The target is the toxin CcdB from Pseudomonadota.

Target sequence: MQFDVYSNPIVRARTAFPLVASLQSDLADTGDDRVVAFLAPSDALRQFPGRLMPIVTVNAADYVLLVPSLTNLPARDLKQTIGNIARYRESIVAALDHLFMGV

Starting binder: DEEIYEKLKKAAKEIKEEEGVEKMIKIYARAVKEAKEKYGEDPAKFILDSIIIAAEVSDSYSKSLKKALKILREELKKQ

Predicted structure:
């Protein structure tokens, strides 16, 4: 589902980026892959560039969504959702717009 | 919005394909430079490192884009 959150299936990345979020619309799901962005703990830096890296809450813990770290992962690796960040849609879309348009 | 979804889908393709390298490295270099100017070296390094880690741990990125990102990281260190 769009904006569903999962444990990062990539074991060697999981320490720095424990979670991933699907950015892909369900209507445009045409294959075996999902476009995701990594989530880092909110305390990984003192200050994030908030426009590109929105802060989101998942199960009472805060994470930064690393919109620039776009990754395709196999859909079969994203089975058990642990949350959803769709309530942050406006900030996520704004971050994507900023990344692609450079404003 | 349908427009932003199409941009995301196109970016995912350009990240993977060799002909997308020039466009994607320009996008990432601009984002990193802006982060450095507005927020400092640590946020800029973090953005670039997160992109490089994503590229190293998956089949999402072309070999040429991975190489260009590492060159960009070296350029960031010289500033």
């Amino acid at each position: 589902m769009q904006f569903d959150v999962y444990s990062n299936p990539i074991v060697r990345a999981r320490t720095a980026f424990p979670l991933v979020a699907s950015l892909q619309s369900d209507l445009a799901d045409t294959g075996d892959d999902r476009v995701v962005a990594f989530l880092a703990p909110s305390d990984a830096l003192r200050q994030f560039p908030g426009r590109l890296m929105p802060i989101v809450t998942v199960n009472a813990a805060d994470y930064v969504l690393l919109v620039p770290s776009l990754t395709n992962l196999p859909a079969r690796d994203l089975k058990q959702t642990i949350g959803n960040i769709a309530r942050y849609r406006e900030s996520i879309v704004a971050a994507l717009d900023h990344l692609f348009m450079g404003v | 919005d349908e427009e932003i979804y199409e941009k995301l889908k196109k970016a995912a393709k350009e990240i993977k394909e060799e002909e997308g390298v020039e466009k994607m490295i320009k996008i990432y270099a601009r984002a990193v430079k802006e982060a450095k100017e507005k927020y400092g070296e640590d946020p800029a390094k973090f953005i670039l490192d997160s992109i490089i880690i994503a590229a190293e741990v998956s089949d999402s990125y072309s070999k040429s884009l991975k190489k260009a990102l590492k060159i960009l990281r070296e350029e960031l260190k010289k500033q």

All structures and binding outcomes here are computed predictions, and none has been measured.

The first mutant is Y61L, in a binder loop where Tyr61 hydrogen-bonds to the backbone of target Leu70. Predicted binding goes down sharply. The leucine only grazes target Thr71 and Asn72 and has no hydroxyl to offer, so the lost hydrogen bond is a likely cause. The starting binder remains the working design.

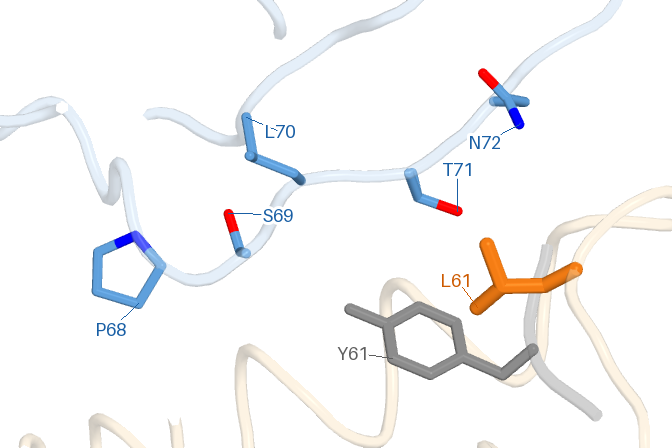
Y61L near target Leu70, Thr71 and Asn72, with the old side chain gray, the new one orange and target residues blue. These views use one predicted model apiece and draw its polar contacts as dashes; a bond that most other predictions lack is treated as absent in the text.

A54S changes a helix 3 alanine that rests against target Phe38 and Ser69. Judged against the working design, the modelled hold is far looser. Serine keeps these contacts and adds a hydrogen bond to the Ser69 backbone, but burying a hydroxyl in this snug spot may cost more than the bond repays.

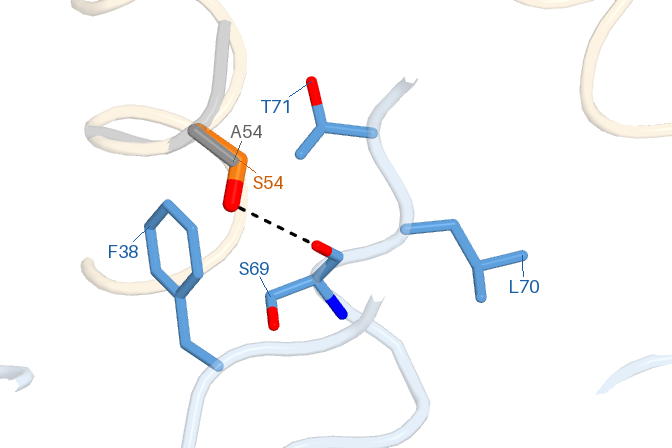
A54S beside target Phe38 and Ser69.

D42E lengthens a helix 3 side chain that only brushes target Leu45. Predicted affinity falls steeply. The glutamate now lies against Leu45 with its charge unchanged, and the contacts do not explain so large a loss.

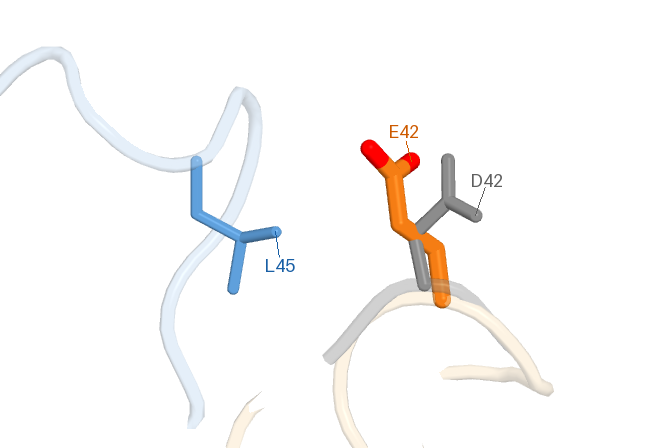
D42E beside target Leu45.

The next mutant combines A11E, I15F and R30F. In helix 1, Ala11 touches target Phe100 and Ile15 skims target Leu70, while Arg30 in helix 2 hydrogen-bonds to the backbone of target His98 and Leu99. Predicted binding drops heavily, and no reliable bound arrangement emerges. A charge beside Phe100, added bulk or the loss of arginine's hydrogen bonds could each be responsible.

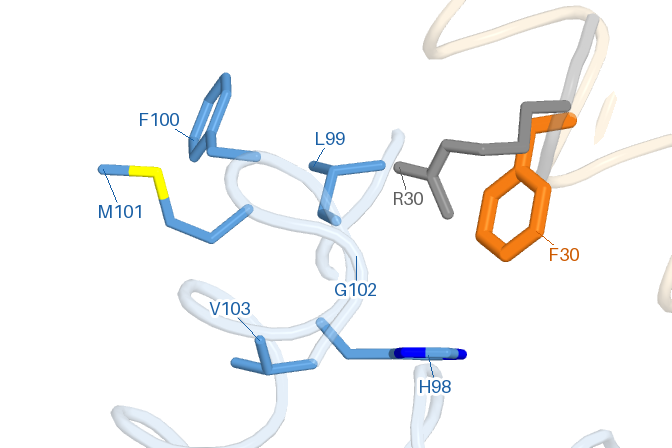
R30F with target residues His98 through Val103.

L8R, I47F and S50F also come together. Leu8 in helix 1 sits against target Leu23, Val35 and Leu70. In helix 3, Ile47 meets target Pro49, Met53 and Pro68, and Ser50 meets target Phe17. The modelled hold is much weaker than the working design's, with no trustworthy placement of the binder. Arginine may clash chemically with a hydrophobic patch, or the new rings may crowd helix 3, but the effects cannot be separated.

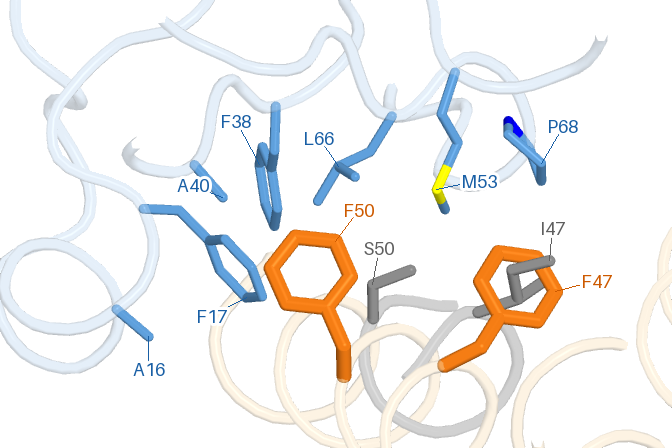
I47F and S50F laid onto the earlier design's pose, near target Phe17, Met53 and Pro68.

S60G removes a loop side chain where the binder touches target Asn72 and hydrogen-bonds to its backbone. Predicted affinity goes down a long way, and the binder's position becomes uncertain. Glycine lacks the hydroxyl and adds flexibility, which may unsettle the loop carrying binder Tyr61.

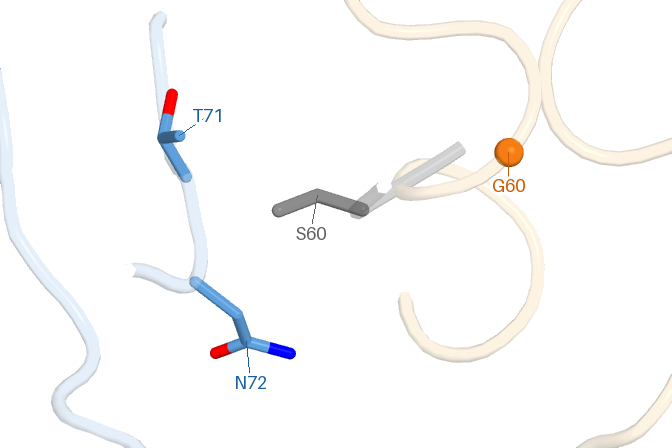
S60G laid onto the earlier design's pose, beside target Thr71 and Asn72.

A54V, V57Y and S58T alter the end of helix 3 and the adjoining loop. Ala54 contacts target Phe38 and Ser69, Val57 contacts target Ile10 and Arg12, and Ser58 lightly touches target Thr71 and Asn72. Predicted binding suffers a large drop. Val54 trades Ser69 for Thr71, Tyr57 reaches target Leu73 and hydrogen-bonds to target Asp77, and Thr58 makes little contact. Binder Glu56 loses its backbone hydrogen bond to Arg12, suggesting that the extra bulk displaces the helix end, though no single mutation can be blamed.

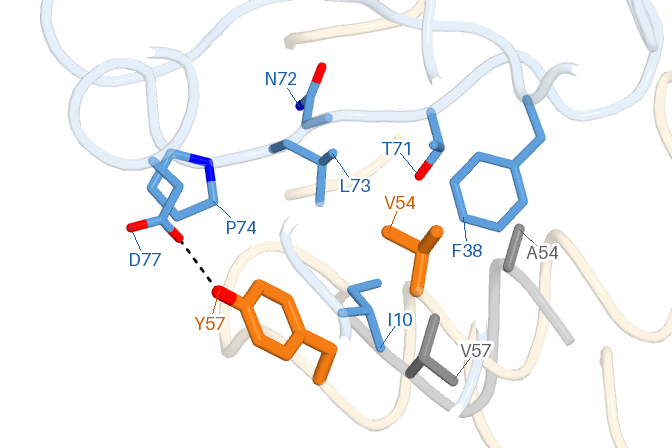
V57Y and A54V among target Ile10, Phe38, Thr71, Leu73 and Asp77.

A31V enlarges a helix 2 alanine that scarcely reaches target Leu52 and Leu99. Judged against the working design, the predicted hold is firmer. Valine settles against Leu52, probably filling a hydrophobic gap that alanine left open. Helix 1 contacts also shift, with binder Ile4 leaving target Leu96 and Asp97 and meeting target Phe3. This mutant becomes the working design.

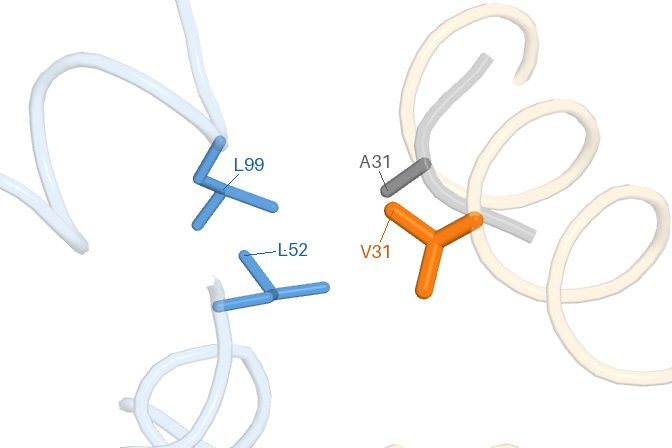
A31V beside target Leu52 and Leu99.

Y5F, A11K and K16L all lie in helix 1. Tyr5 touches target Ala28, Ala11 touches target Phe100, and Lys16 has no consistent partner. Predicted affinity falls markedly. Phe5 only grazes target Gln2, and neither Lys11 nor Leu16 keeps a stable contact. Losing the fit against Phe100 may contribute, but the mutations are not tested separately here.

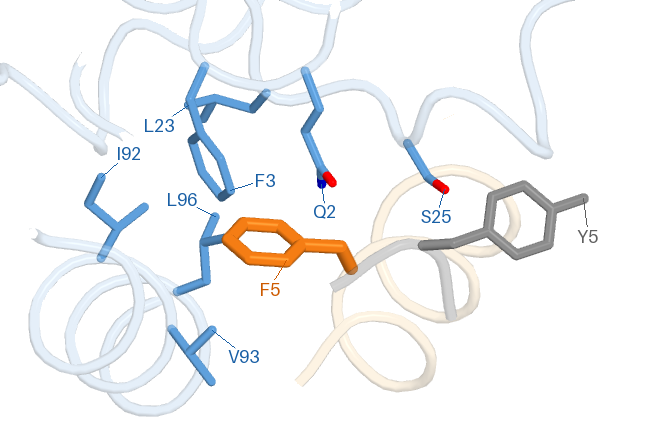
Y5F with target Gln2, Phe3, Val93 and Leu96.

K9I replaces a helix 1 lysine that has no lasting contact with the target. Predicted binding goes down. Isoleucine finds no partner either, so the contacts offer no explanation, although an exposed hydrophobic side chain may be a liability.

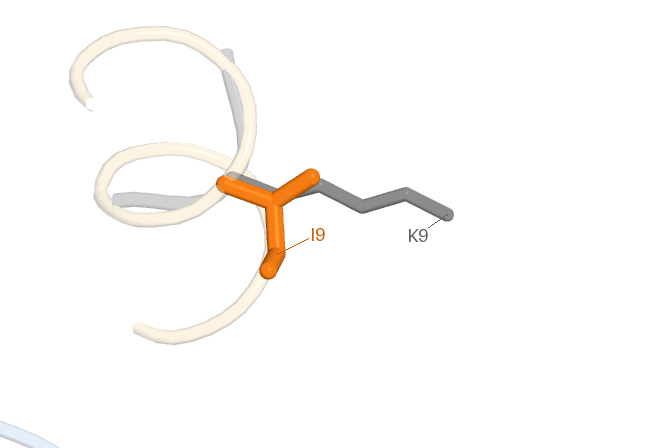
K9I, with no target residue near enough to be drawn.

I4K puts a charge early in helix 1, where Ile4 lies against target Phe3, Arg89 and Val93. The modelled grip is far looser than the working design's. Lysine keeps Val93 and forms a salt bridge with target Asp97, but gives up Phe3 and Arg89. An ion pair seems a poor exchange for hydrophobic packing here.

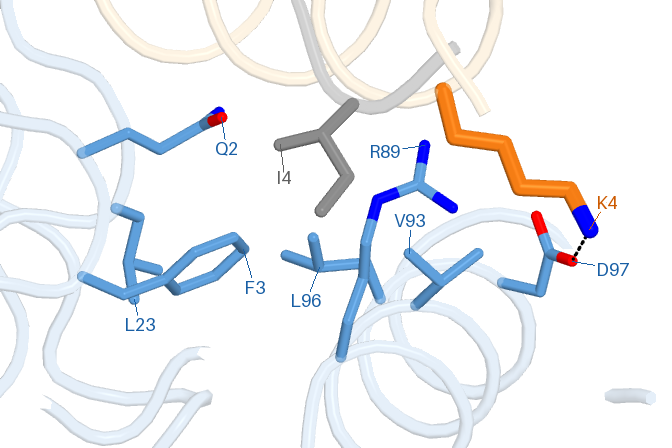
I4K among target Phe3, Arg89, Val93 and Asp97.

L8M changes the helix 1 leucine nestled among target Leu23, Val35, Leu70 and Leu96. Predicted affinity declines. Methionine loses Leu70 while keeping the others, suggesting that branched leucine fills this patch better than a slender, flexible chain.

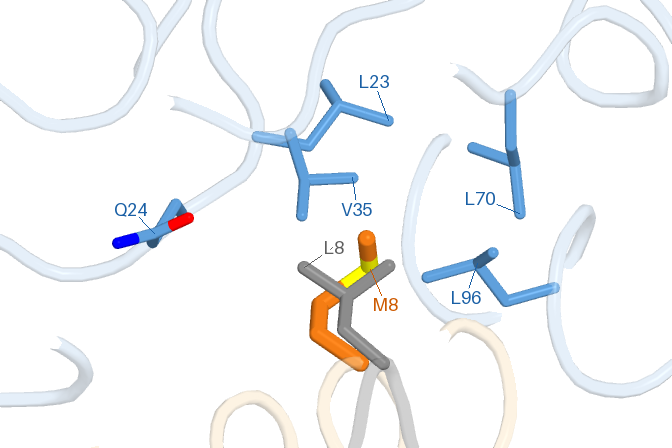
L8M among target Leu23, Val35, Leu70 and Leu96.

I4S shortens the isoleucine that contacts target Phe3, Arg89 and Val93. Predicted binding goes down, though less than with lysine. Serine only just reaches Val93, and binder Asp1 loses a salt bridge to Arg89. Both substitutions point to a need for a sizeable nonpolar side chain at position 4.

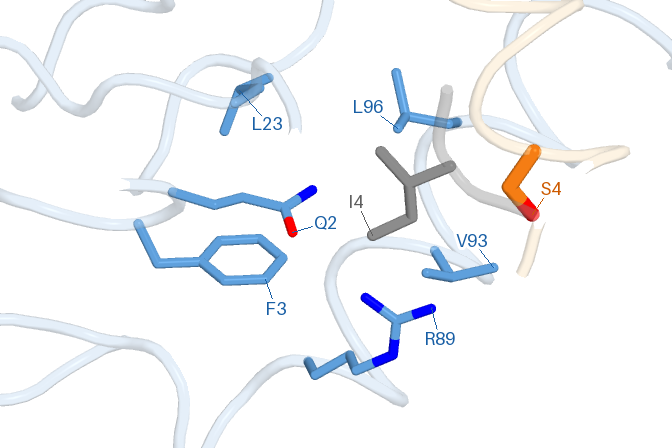
I4S near target Phe3, Arg89 and Val93.

S58L replaces a loop serine that, in the working design, hydrogen-bonds to target Thr71. The predicted hold is much looser, and no dependable bound structure appears. A bulky, wholly nonpolar side chain probably suits this polar contact badly.

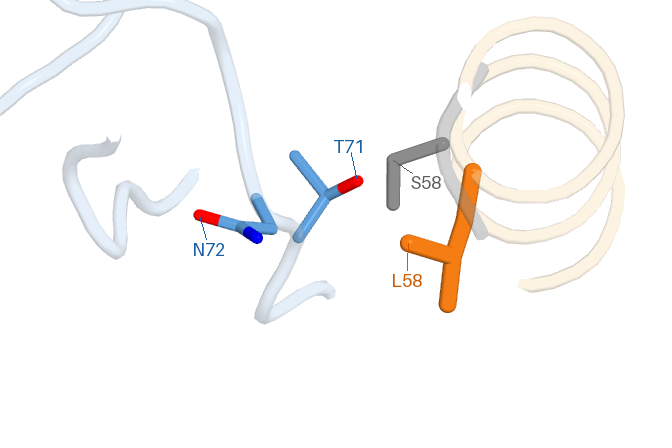
S58L beside target Thr71 and Asn72.

Y5F, K9I and S58N are then combined. Tyr5 touches target Ala28, Lys9 has no steady partner, and Ser58 hydrogen-bonds to target Thr71. Predicted affinity goes up. Phe5 now sits against target Phe3, Val93 and Leu96, Ile9 meets target Gln24, Ala28 and Thr30, and Asn58 makes only glancing contacts. Binder Glu2 gains a salt bridge to target Arg89, and binder Ile4 returns to target Leu96 and Asp97.

Helix 1 appears to have reseated, giving the new hydrophobic side chains partners they lacked in earlier mutants. Since K9I alone lowers predicted binding and Y5F has appeared in a losing combination, the gain probably depends on context, and no single mutation earns the credit. All three join A31V in the working design.

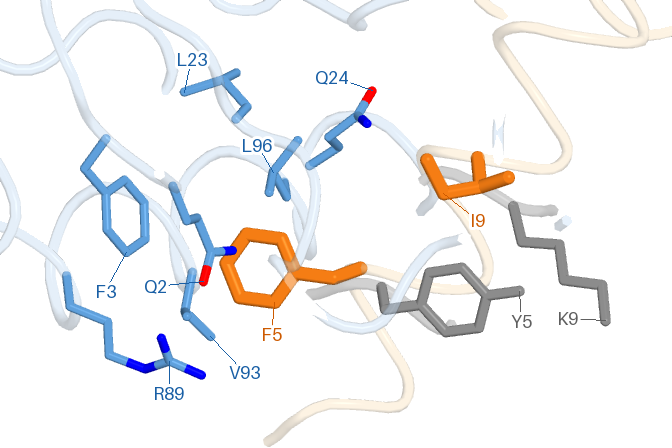
Y5F and K9I with target Phe3, Gln24, Val93 and Leu96.

K16L is tried alone on this background, where Lys16 in helix 1 forms a salt bridge with target Asp33 and touches target Asn72. Predicted binding drops sharply. Leucine meets target Thr71 instead, and binder Ile4 loses target Val93, Leu96 and Asp97. The salt bridge probably helps anchor helix 1 in its new position.

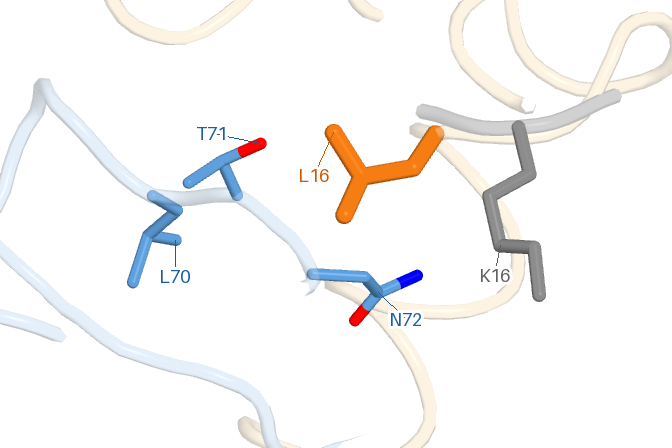
K16L near target Leu70, Thr71 and Asn72, with the old binder laid onto the new pose.

P43L changes a proline near the start of helix 3 that rests on target Leu45 and Pro49. Judged against the working design, the modelled hold is looser. Leucine adds contacts with target Phe48 and Met53, but binder Ile47 loses Pro49. The larger side chain may displace its neighbor, or proline's rigidity may help shape the helix start.

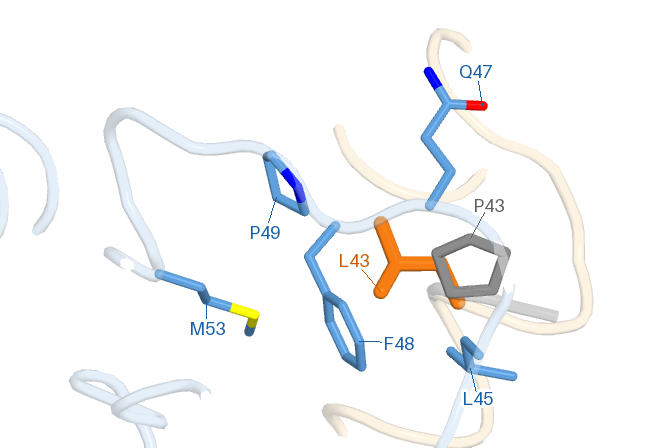
P43L among target Leu45, Phe48, Pro49 and Met53.

The best design overall carries Y5F, K9I, A31V and S58N. Its interface is modelled with confidence, and its predicted binding is far better than the starting binder's.

Final binder: DEEIFEKLIKAAKEIKEEEGVEKMIKIYARVVKEAKEKYGEDPAKFILDSIIIAAEVNDSYSKSLKKALKILREELKKQ

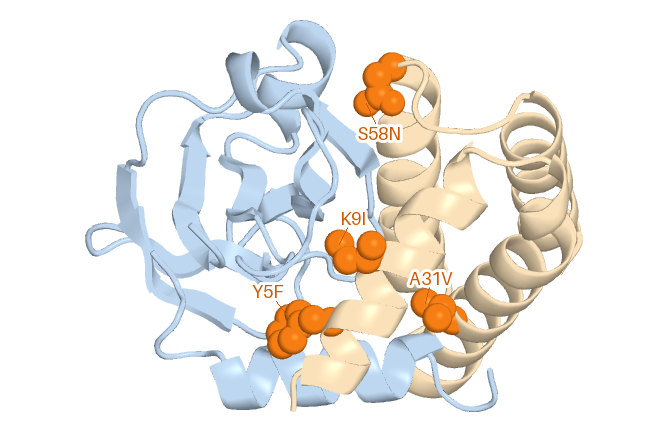
The final complex, with the target pale blue, the binder pale orange and side chains that differ from the start as orange spheres.

The predictions favor a binder that covers CcdB's hydrophobic patches with closely fitted nonpolar side chains. In helix 1, that means Ile4 and Phe5 against target Val93 and Leu96, Leu8 against target Leu23, Val35 and Leu70, and Ala11 against target Phe100, with Phe5 and Ile9 supported only as part of a combination. Helix 2 benefits from Val31 against target Leu52. Helix 3 does best with Pro43 beside target Pro49 and a small, nonpolar Ala54 beside target Phe38. Binder Phe46 and Ile47 also pack broadly, though neither is tested alone.

Around these patches, the predictions favor specific polar contacts: binder Lys16 with target Asp33, binder Ser60 with target Thr71 and Asn72, and binder Tyr61 with the backbone of target Leu70. Binder Arg30 retains its hydrogen bonds to the target backbone, and position 58 appears to suit a compact polar residue. The predictions disfavor charged or polar side chains in the hydrophobic patches, extra bulk along helix 3, and leucine in place of the polar anchors. An added hydrogen bond, salt bridge or packing contact is not enough on its own, since several mutants gain one and still lose predicted affinity.